# Side-chain edits to a minibinder against a bacterial dehydratase

Target, 3-hydroxylacyl-ACP dehydratase from a Gammaproteobacteria bacterium: MTREQIIALLPHGEGMCLLDTVESVDENSITCSATIRDDHPLRHNGEVSGIIALEYGAQAIGLWAALRHGAENKPKEGYVLALRNFKLHDRALPQNALLTITADKKLLGEDSAICLFAVASEKTAIAEGQITLKTGPTS

Starting binder, 93 residues: MTAKEIAKKFKKEVKKALKKKDPDDSILIVSVRFEFEDGGVAVIRIERDSKKNILSLDIEFTPGDEKRYLNLPLFINALSAIMMGDYEELLDQ

The target site comprised a strand (Leu81 to Leu88), a helical segment (Ile51 to Glu55) and surrounding loops. In the starting model, the binder's third strand paired with that strand through backbone hydrogen bonds, and its second helix lay against the helical segment. All structures and outcomes were computed, and none was measured experimentally. Each round edited the running best, initially the starting binder.

## Glu88→Arg

The binder with Glu88→Arg was predicted to match the running best. In the third helix, Glu88 had formed a salt bridge with target Arg91. Arginine paired with target Glu47 instead but sat near the like charge of Arg91, suggesting an even trade. The edit was not kept.

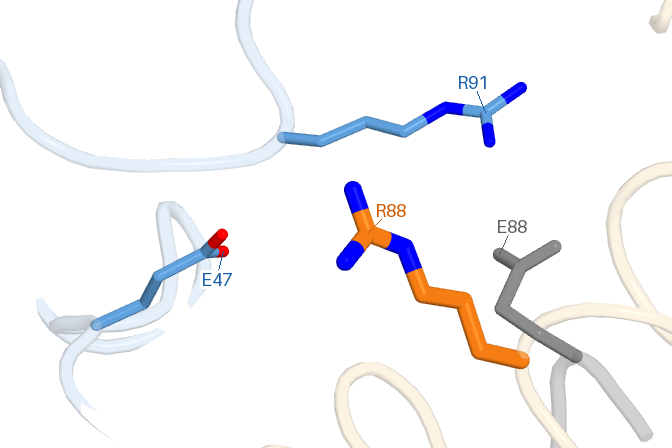
Glu88→Arg beside target Glu47 and Arg91, with the old side chain gray, the new one orange and target residues blue. The close-ups each come from a single predicted structure, whose polar contacts are dashed; the text goes by what most predictions agree on, which may be fewer bonds.

## Asp58→Tyr

For Asp58→Tyr, the computed verdict was far worse. On the pairing strand, Asp58 had hydrogen-bonded to the backbone of target Asn85. Tyrosine rested against target Arg84 instead, and binder Phe61 lost its packing on target Leu81. The ring was apparently a poor substitute for a short polar anchor.

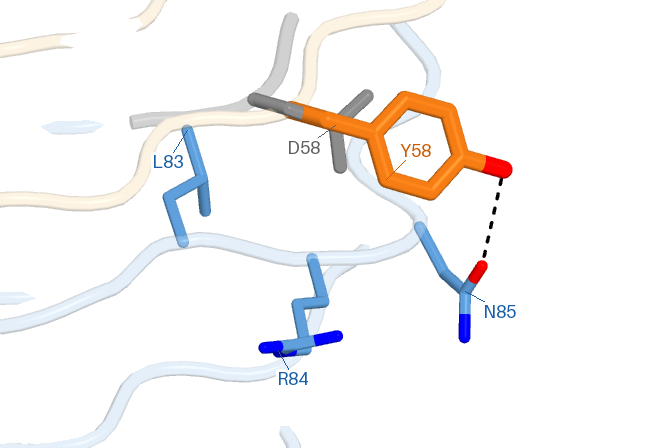
Asp58→Tyr with target Leu83, Arg84 and Asn85.

## Tyr69→Phe and Ser80→Phe

With Tyr69→Phe and Ser80→Phe present, the binder's hold was expected to loosen. Lacking a hydroxyl, loop residue 69 lost its hydrogen bond to target Lys76 and packed only on target Tyr79. In the second helix, Phe80 met target Ser49, which the serine had only grazed. Either edit could have been responsible.

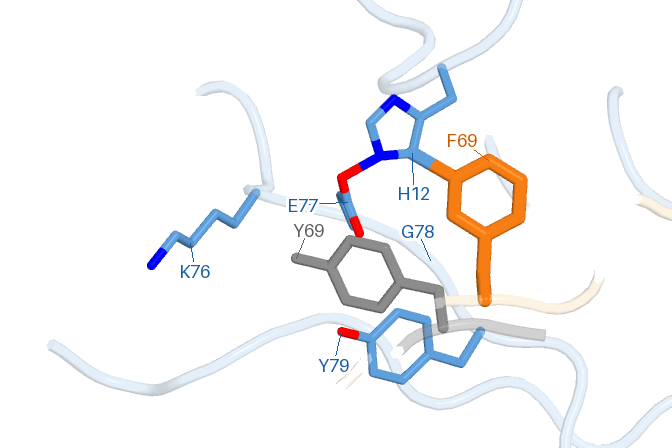
Tyr69→Phe with target His12, Lys76, Glu77, Gly78 and Tyr79.

## Pro73→Asn

The Pro73→Asn variant was predicted to bind less strongly. Pro73, in the second helix, had packed on target Glu55, whereas asparagine hardly reached it. Binder Ile76 and Met83 also lost contact with target Leu54 and Ile51, respectively, so the helix may have been less well seated.

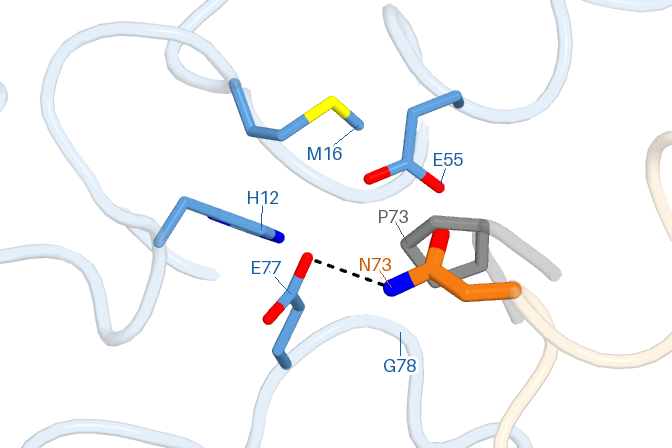
Pro73→Asn with target His12, Met16, Glu55, Glu77 and Gly78.

## Ser80→Leu

The predicted effect of Ser80→Leu on affinity was detrimental. Leucine packed on target Ser49, Ile51 and Ile52, all of which serine had merely brushed, but binder Ile76 lost both isoleucines. The added bulk probably displaced a well-placed neighbor.

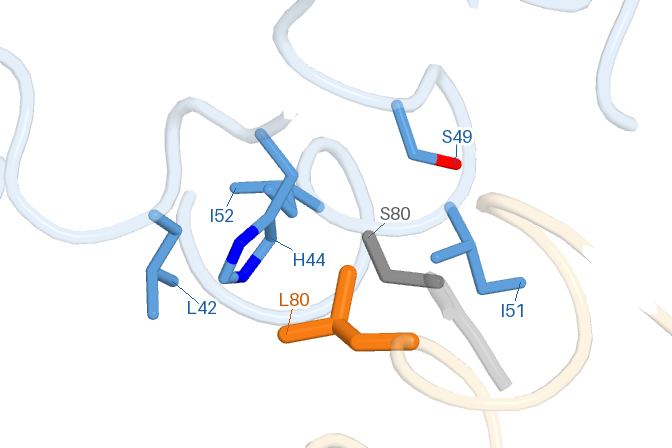
Ser80→Leu with target Leu42, His44, Ser49, Ile51 and Ile52.

## Asn53→Tyr

The binder carrying Asn53→Tyr was computed to perform about as well as the running best. This loop position went from scant contact to packing on target Lys87, and binder Ile54 gained a backbone hydrogen bond with target Leu88. These additions brought no evident advantage, and the edit was set aside.

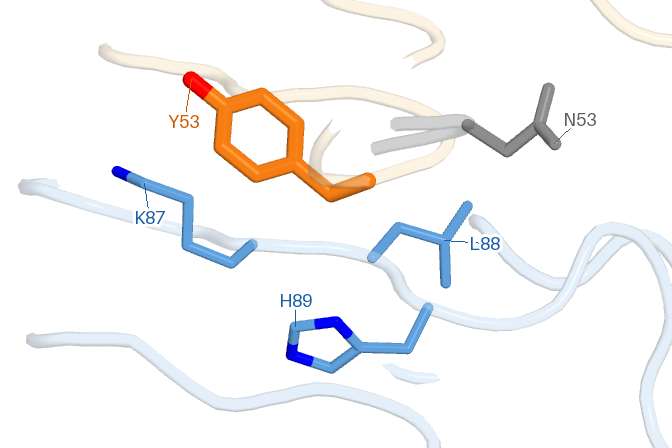
Asn53→Tyr with target Lys87, Leu88 and His89.

## Leu55→Lys and Ser80→Phe

Leu55→Lys with Ser80→Phe was judged far worse in the prediction. Lys55 kept the strand's backbone bond to target Leu88 but lost leucine's nonpolar packing against it. Phe80 pressed on target Ser49 and Ile51, while binder Ile76 lost target Ile52. Both a misplaced charge and crowding were plausible causes.

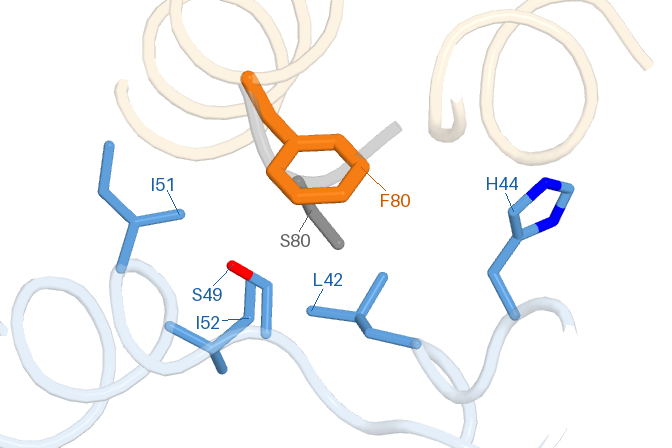
Ser80→Phe with target Leu42, His44, Ser49, Ile51 and Ile52.

## Ile59→Leu and Leu72→Phe

Given Ile59→Leu and Leu72→Phe, the modelled grip stayed about the same. Strand residue 59 kept its backbone bond to target Leu83 and added one to target Arg84, but stopped packing on Leu83. In the second helix, Phe72 retained target Leu54 and also reached target Val80. Gains and losses may have balanced, and neither edit was retained.

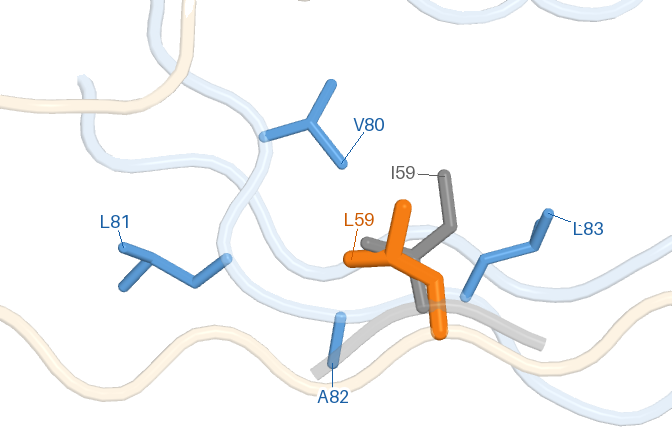
Ile59→Leu with target Val80, Leu81, Ala82 and Leu83.

## Phe61→Trp

The Phe61→Trp variant was expected to bind about as strongly as the running best. At the end of the pairing strand, tryptophan preserved both the backbone bond and the packing with target Leu81. Either ring seemed adequate, and phenylalanine stayed.

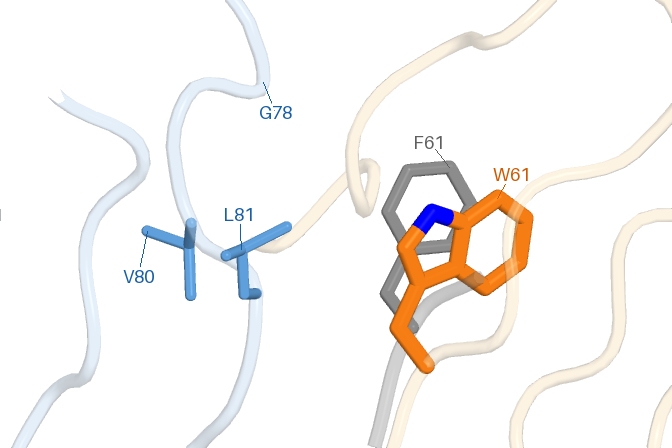
Phe61→Trp with target Gly78, Val80 and Leu81.

## Asn71→His and Pro73→His

No appreciable effect on affinity was predicted for Asn71→His with Pro73→His. Loop residue 71 only skimmed target Glu77 in either form, and His73 gave up proline's packing on target Glu55. Since Asn73 had also lost it, that contact alone could not explain the earlier setback. The pair was not adopted.

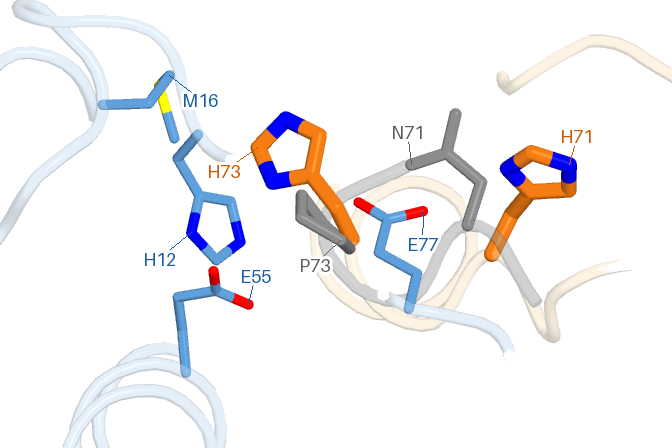
Pro73→His and Asn71→His with target His12, Met16, Glu55 and Glu77.

## Ser80→Ala

The binder with Ser80→Ala roughly equalled the running best in the calculations. Alanine packed on target Ile52 without dislodging binder Ile76, consistent with a space suited to small residues. Serine was retained.

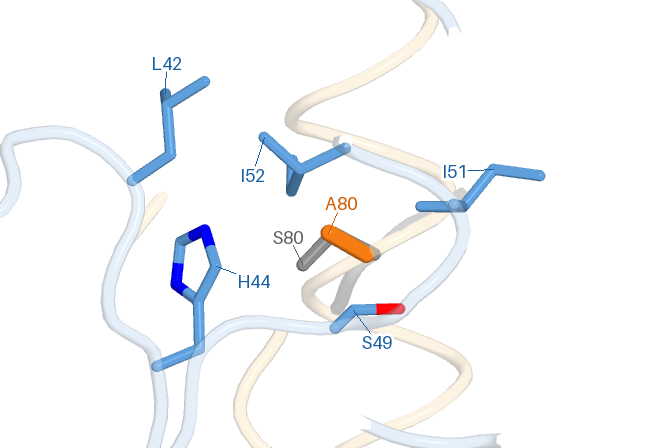
Ser80→Ala with target Leu42, His44, Ser49, Ile51 and Ile52.

## Ser56→Val and Leu72→Tyr

For Ser56→Val with Leu72→Tyr, the prediction was much worse. Valine, lacking a hydroxyl, lost the strand's hydrogen bond to target Lys87 and packed on target Asn85. Tyr72 found no stable partner in place of target Leu54, and the binder shifted on the target. Because Phe72 had been tolerated, tyrosine's hydroxyl may have suited this nonpolar spot poorly, although the edits were not separated.

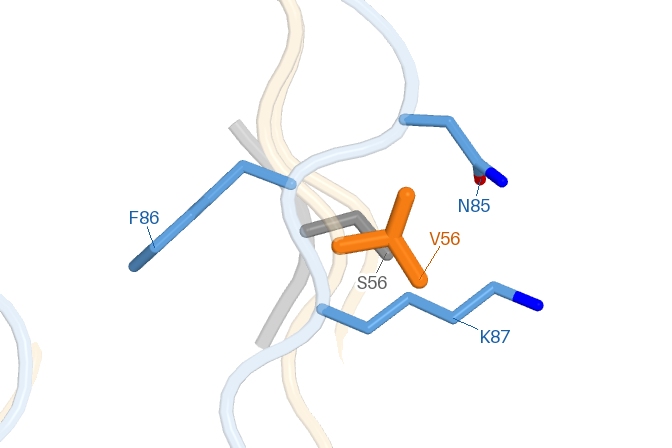
Ser56→Val with target Asn85, Phe86 and Lys87.

## Tyr69→Thr and Asn77→Ile

With Tyr69→Thr and Asn77→Ile, the binder's hold was predicted to tighten. The smaller Thr69 kept target Tyr79 but released target Lys76 and Gly78. In the second helix, Ile77 still packed on target Leu42 but lacked asparagine's hydrogen bond to target His44. A nonpolar side chain may have suited Leu42 better, but the contacts, mostly losses, did not explain the gain or assign it to either edit. Both entered the running best.

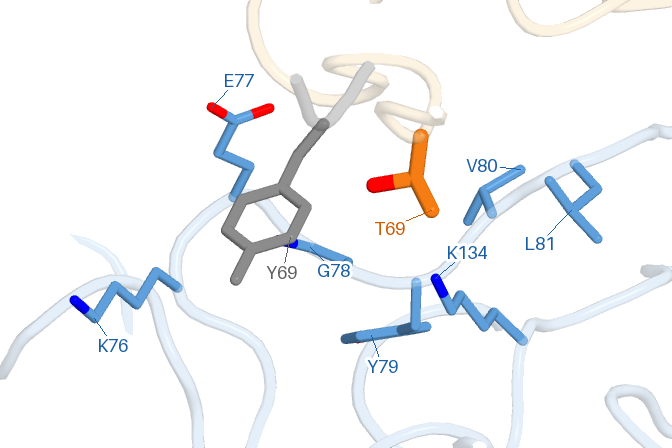
Tyr69→Thr with target Lys76, Glu77, Gly78, Tyr79, Val80, Leu81 and Lys134.

## Leu57→Ile

The Leu57→Ile variant was computed to bind more strongly. Isoleucine kept leucine's packing on target Leu83 and Phe86 and the backbone bond to Phe86, and also reached target Ile51. Its β-branched shape, well suited to strands, probably fitted this hydrophobic patch better. Elsewhere, binder Asp86 gained a backbone bond to target His44, and binder Leu90 replaced Ile77 against target Leu42. The edit was carried forward.

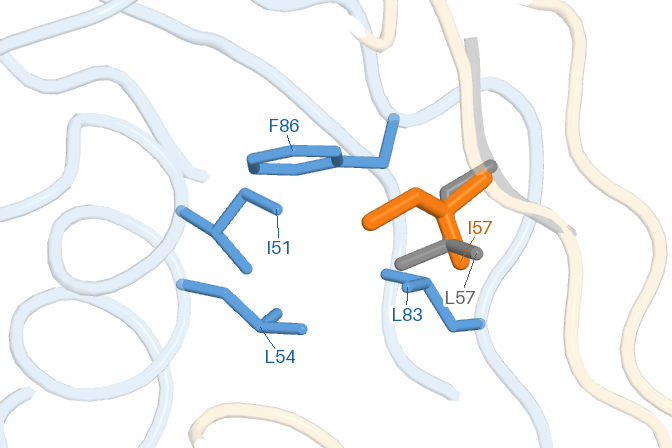
Leu57→Ile with target Ile51, Leu54, Leu83 and Phe86.

## Asn53→Asp

The expected effect of Asn53→Asp on affinity was unfavorable. In the updated running best, Asn53 packed on and hydrogen-bonded to target Arg91. Despite its complementary charge, aspartate formed no salt bridge and made little contact, and binder Ile54 lost target Ile51. The neutral amide apparently positioned this loop better.

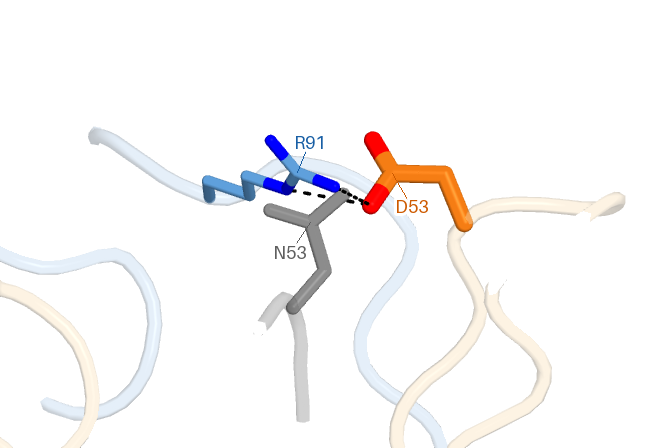
Asn53→Asp with target Arg91, the old binder laid onto the new pose.

## Lys67→Ala

The binder with Lys67→Ala was predicted to underperform the running best. Loop residue Lys67 had no persistent target contact, and alanine only brushed target Tyr79. Binder Thr69 lost a hydrogen bond it had by then formed to the backbone of target Gly78, and binder Asn53 lost its bond to target Arg91. The effect therefore seemed indirect.

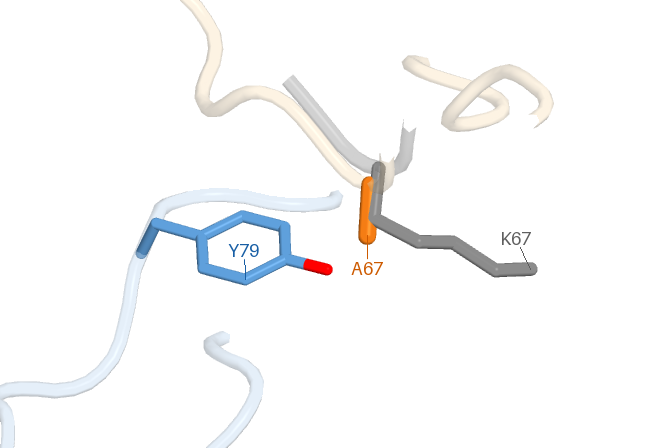
Lys67→Ala with target Tyr79.

## Ile54→Val and Asp86→Tyr

Ile54→Val with Asp86→Tyr was rated worse by the model. Both sat in binder loops. The shorter Val54 packed on target Lys87 rather than target Ile51, while Tyr86 exchanged a backbone bond to target His44 for packing against it. Binder Tyr87 lost its own packing on His44, suggesting that the new ring competed with it.

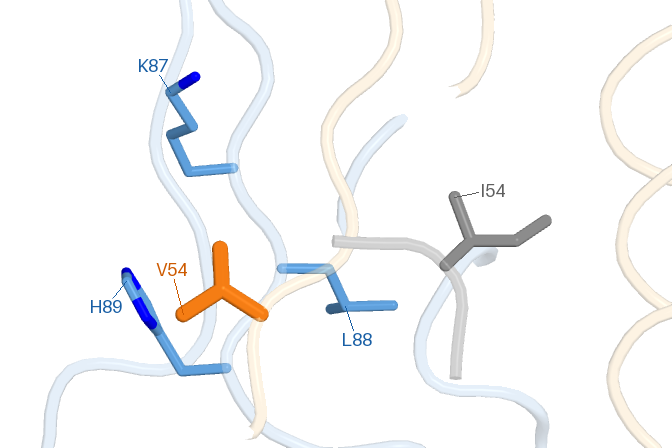
Ile54→Val with target Lys87, Leu88 and His89, the old binder laid onto the new pose.

## Asp86→Tyr

With Asp86→Tyr alone, the modelled hold weakened. The backbone bond to target His44 disappeared, tyrosine made no lasting contact, and binder Ile54 and Ile76 both lost target Ile51. Aspartate may have supported the loop's shape. This edit could thus have accounted for the preceding result without Ile54→Val.

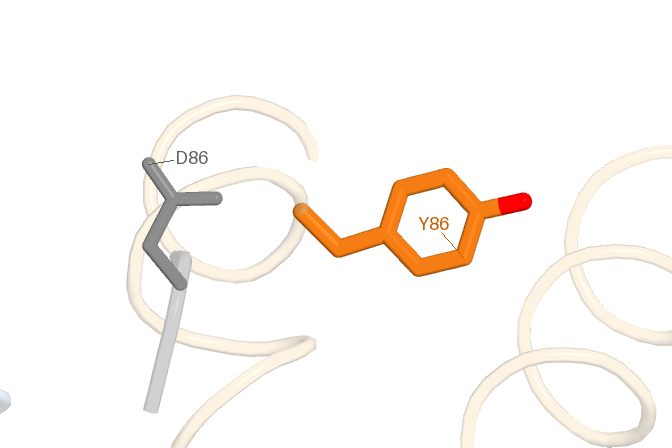
Asp86→Tyr, the old binder laid onto the new pose, with no target residue near enough to draw.

## Final design and what the target favors

The best design overall carried Leu57→Ile, Tyr69→Thr and Asn77→Ile. It was predicted to bind far better than the starting binder, and its interface was modelled with confidence.

Final binder: MTAKEIAKKFKKEVKKALKKKDPDDSILIVSVRFEFEDGGVAVIRIERDSKKNILSIDIEFTPGDEKRTLNLPLFIIALSAIMMGDYEELLDQ

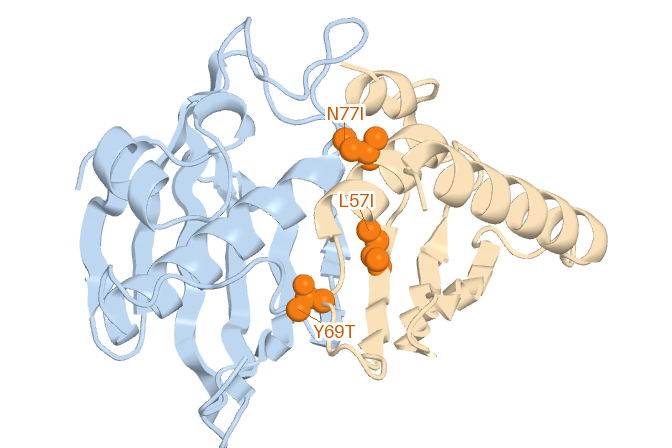
The final complex, with the target pale blue, the binder pale orange and side chains differing from the start as orange spheres.

The predictions favored a binder strand paired through residues 55, 57, 59 and 61 with target Leu88, Phe86, Leu83 and Leu81. Nonpolar side chains suited these positions, notably isoleucine at 57 and either aromatic ring tested at 61. Between them, binder Asp58 and Glu60 supplied polar partners for target Asn85 and Arg84.

Along the helix, binder Leu72, Ile76 and Met83 covered the hydrophobic patch around target Ile51 and Leu54, and position 80 was best kept small. Thr69 and Ile77 were favored as a pair. At the margins, the models preferred binder Asn53 against target Arg91, Asp86 near target His44, and Lys67 despite its lack of steady contact.

The predictions argued against bulk at binder position 80, tyrosine at 58 or 86, aspartate at 53 and asparagine at 73. Lys55, Val56 and Tyr72 were also suspect, although each was tested only alongside another edit. Extra contacts from larger side chains brought no predicted gain in themselves, and sometimes came at the expense of a neighbor's packing.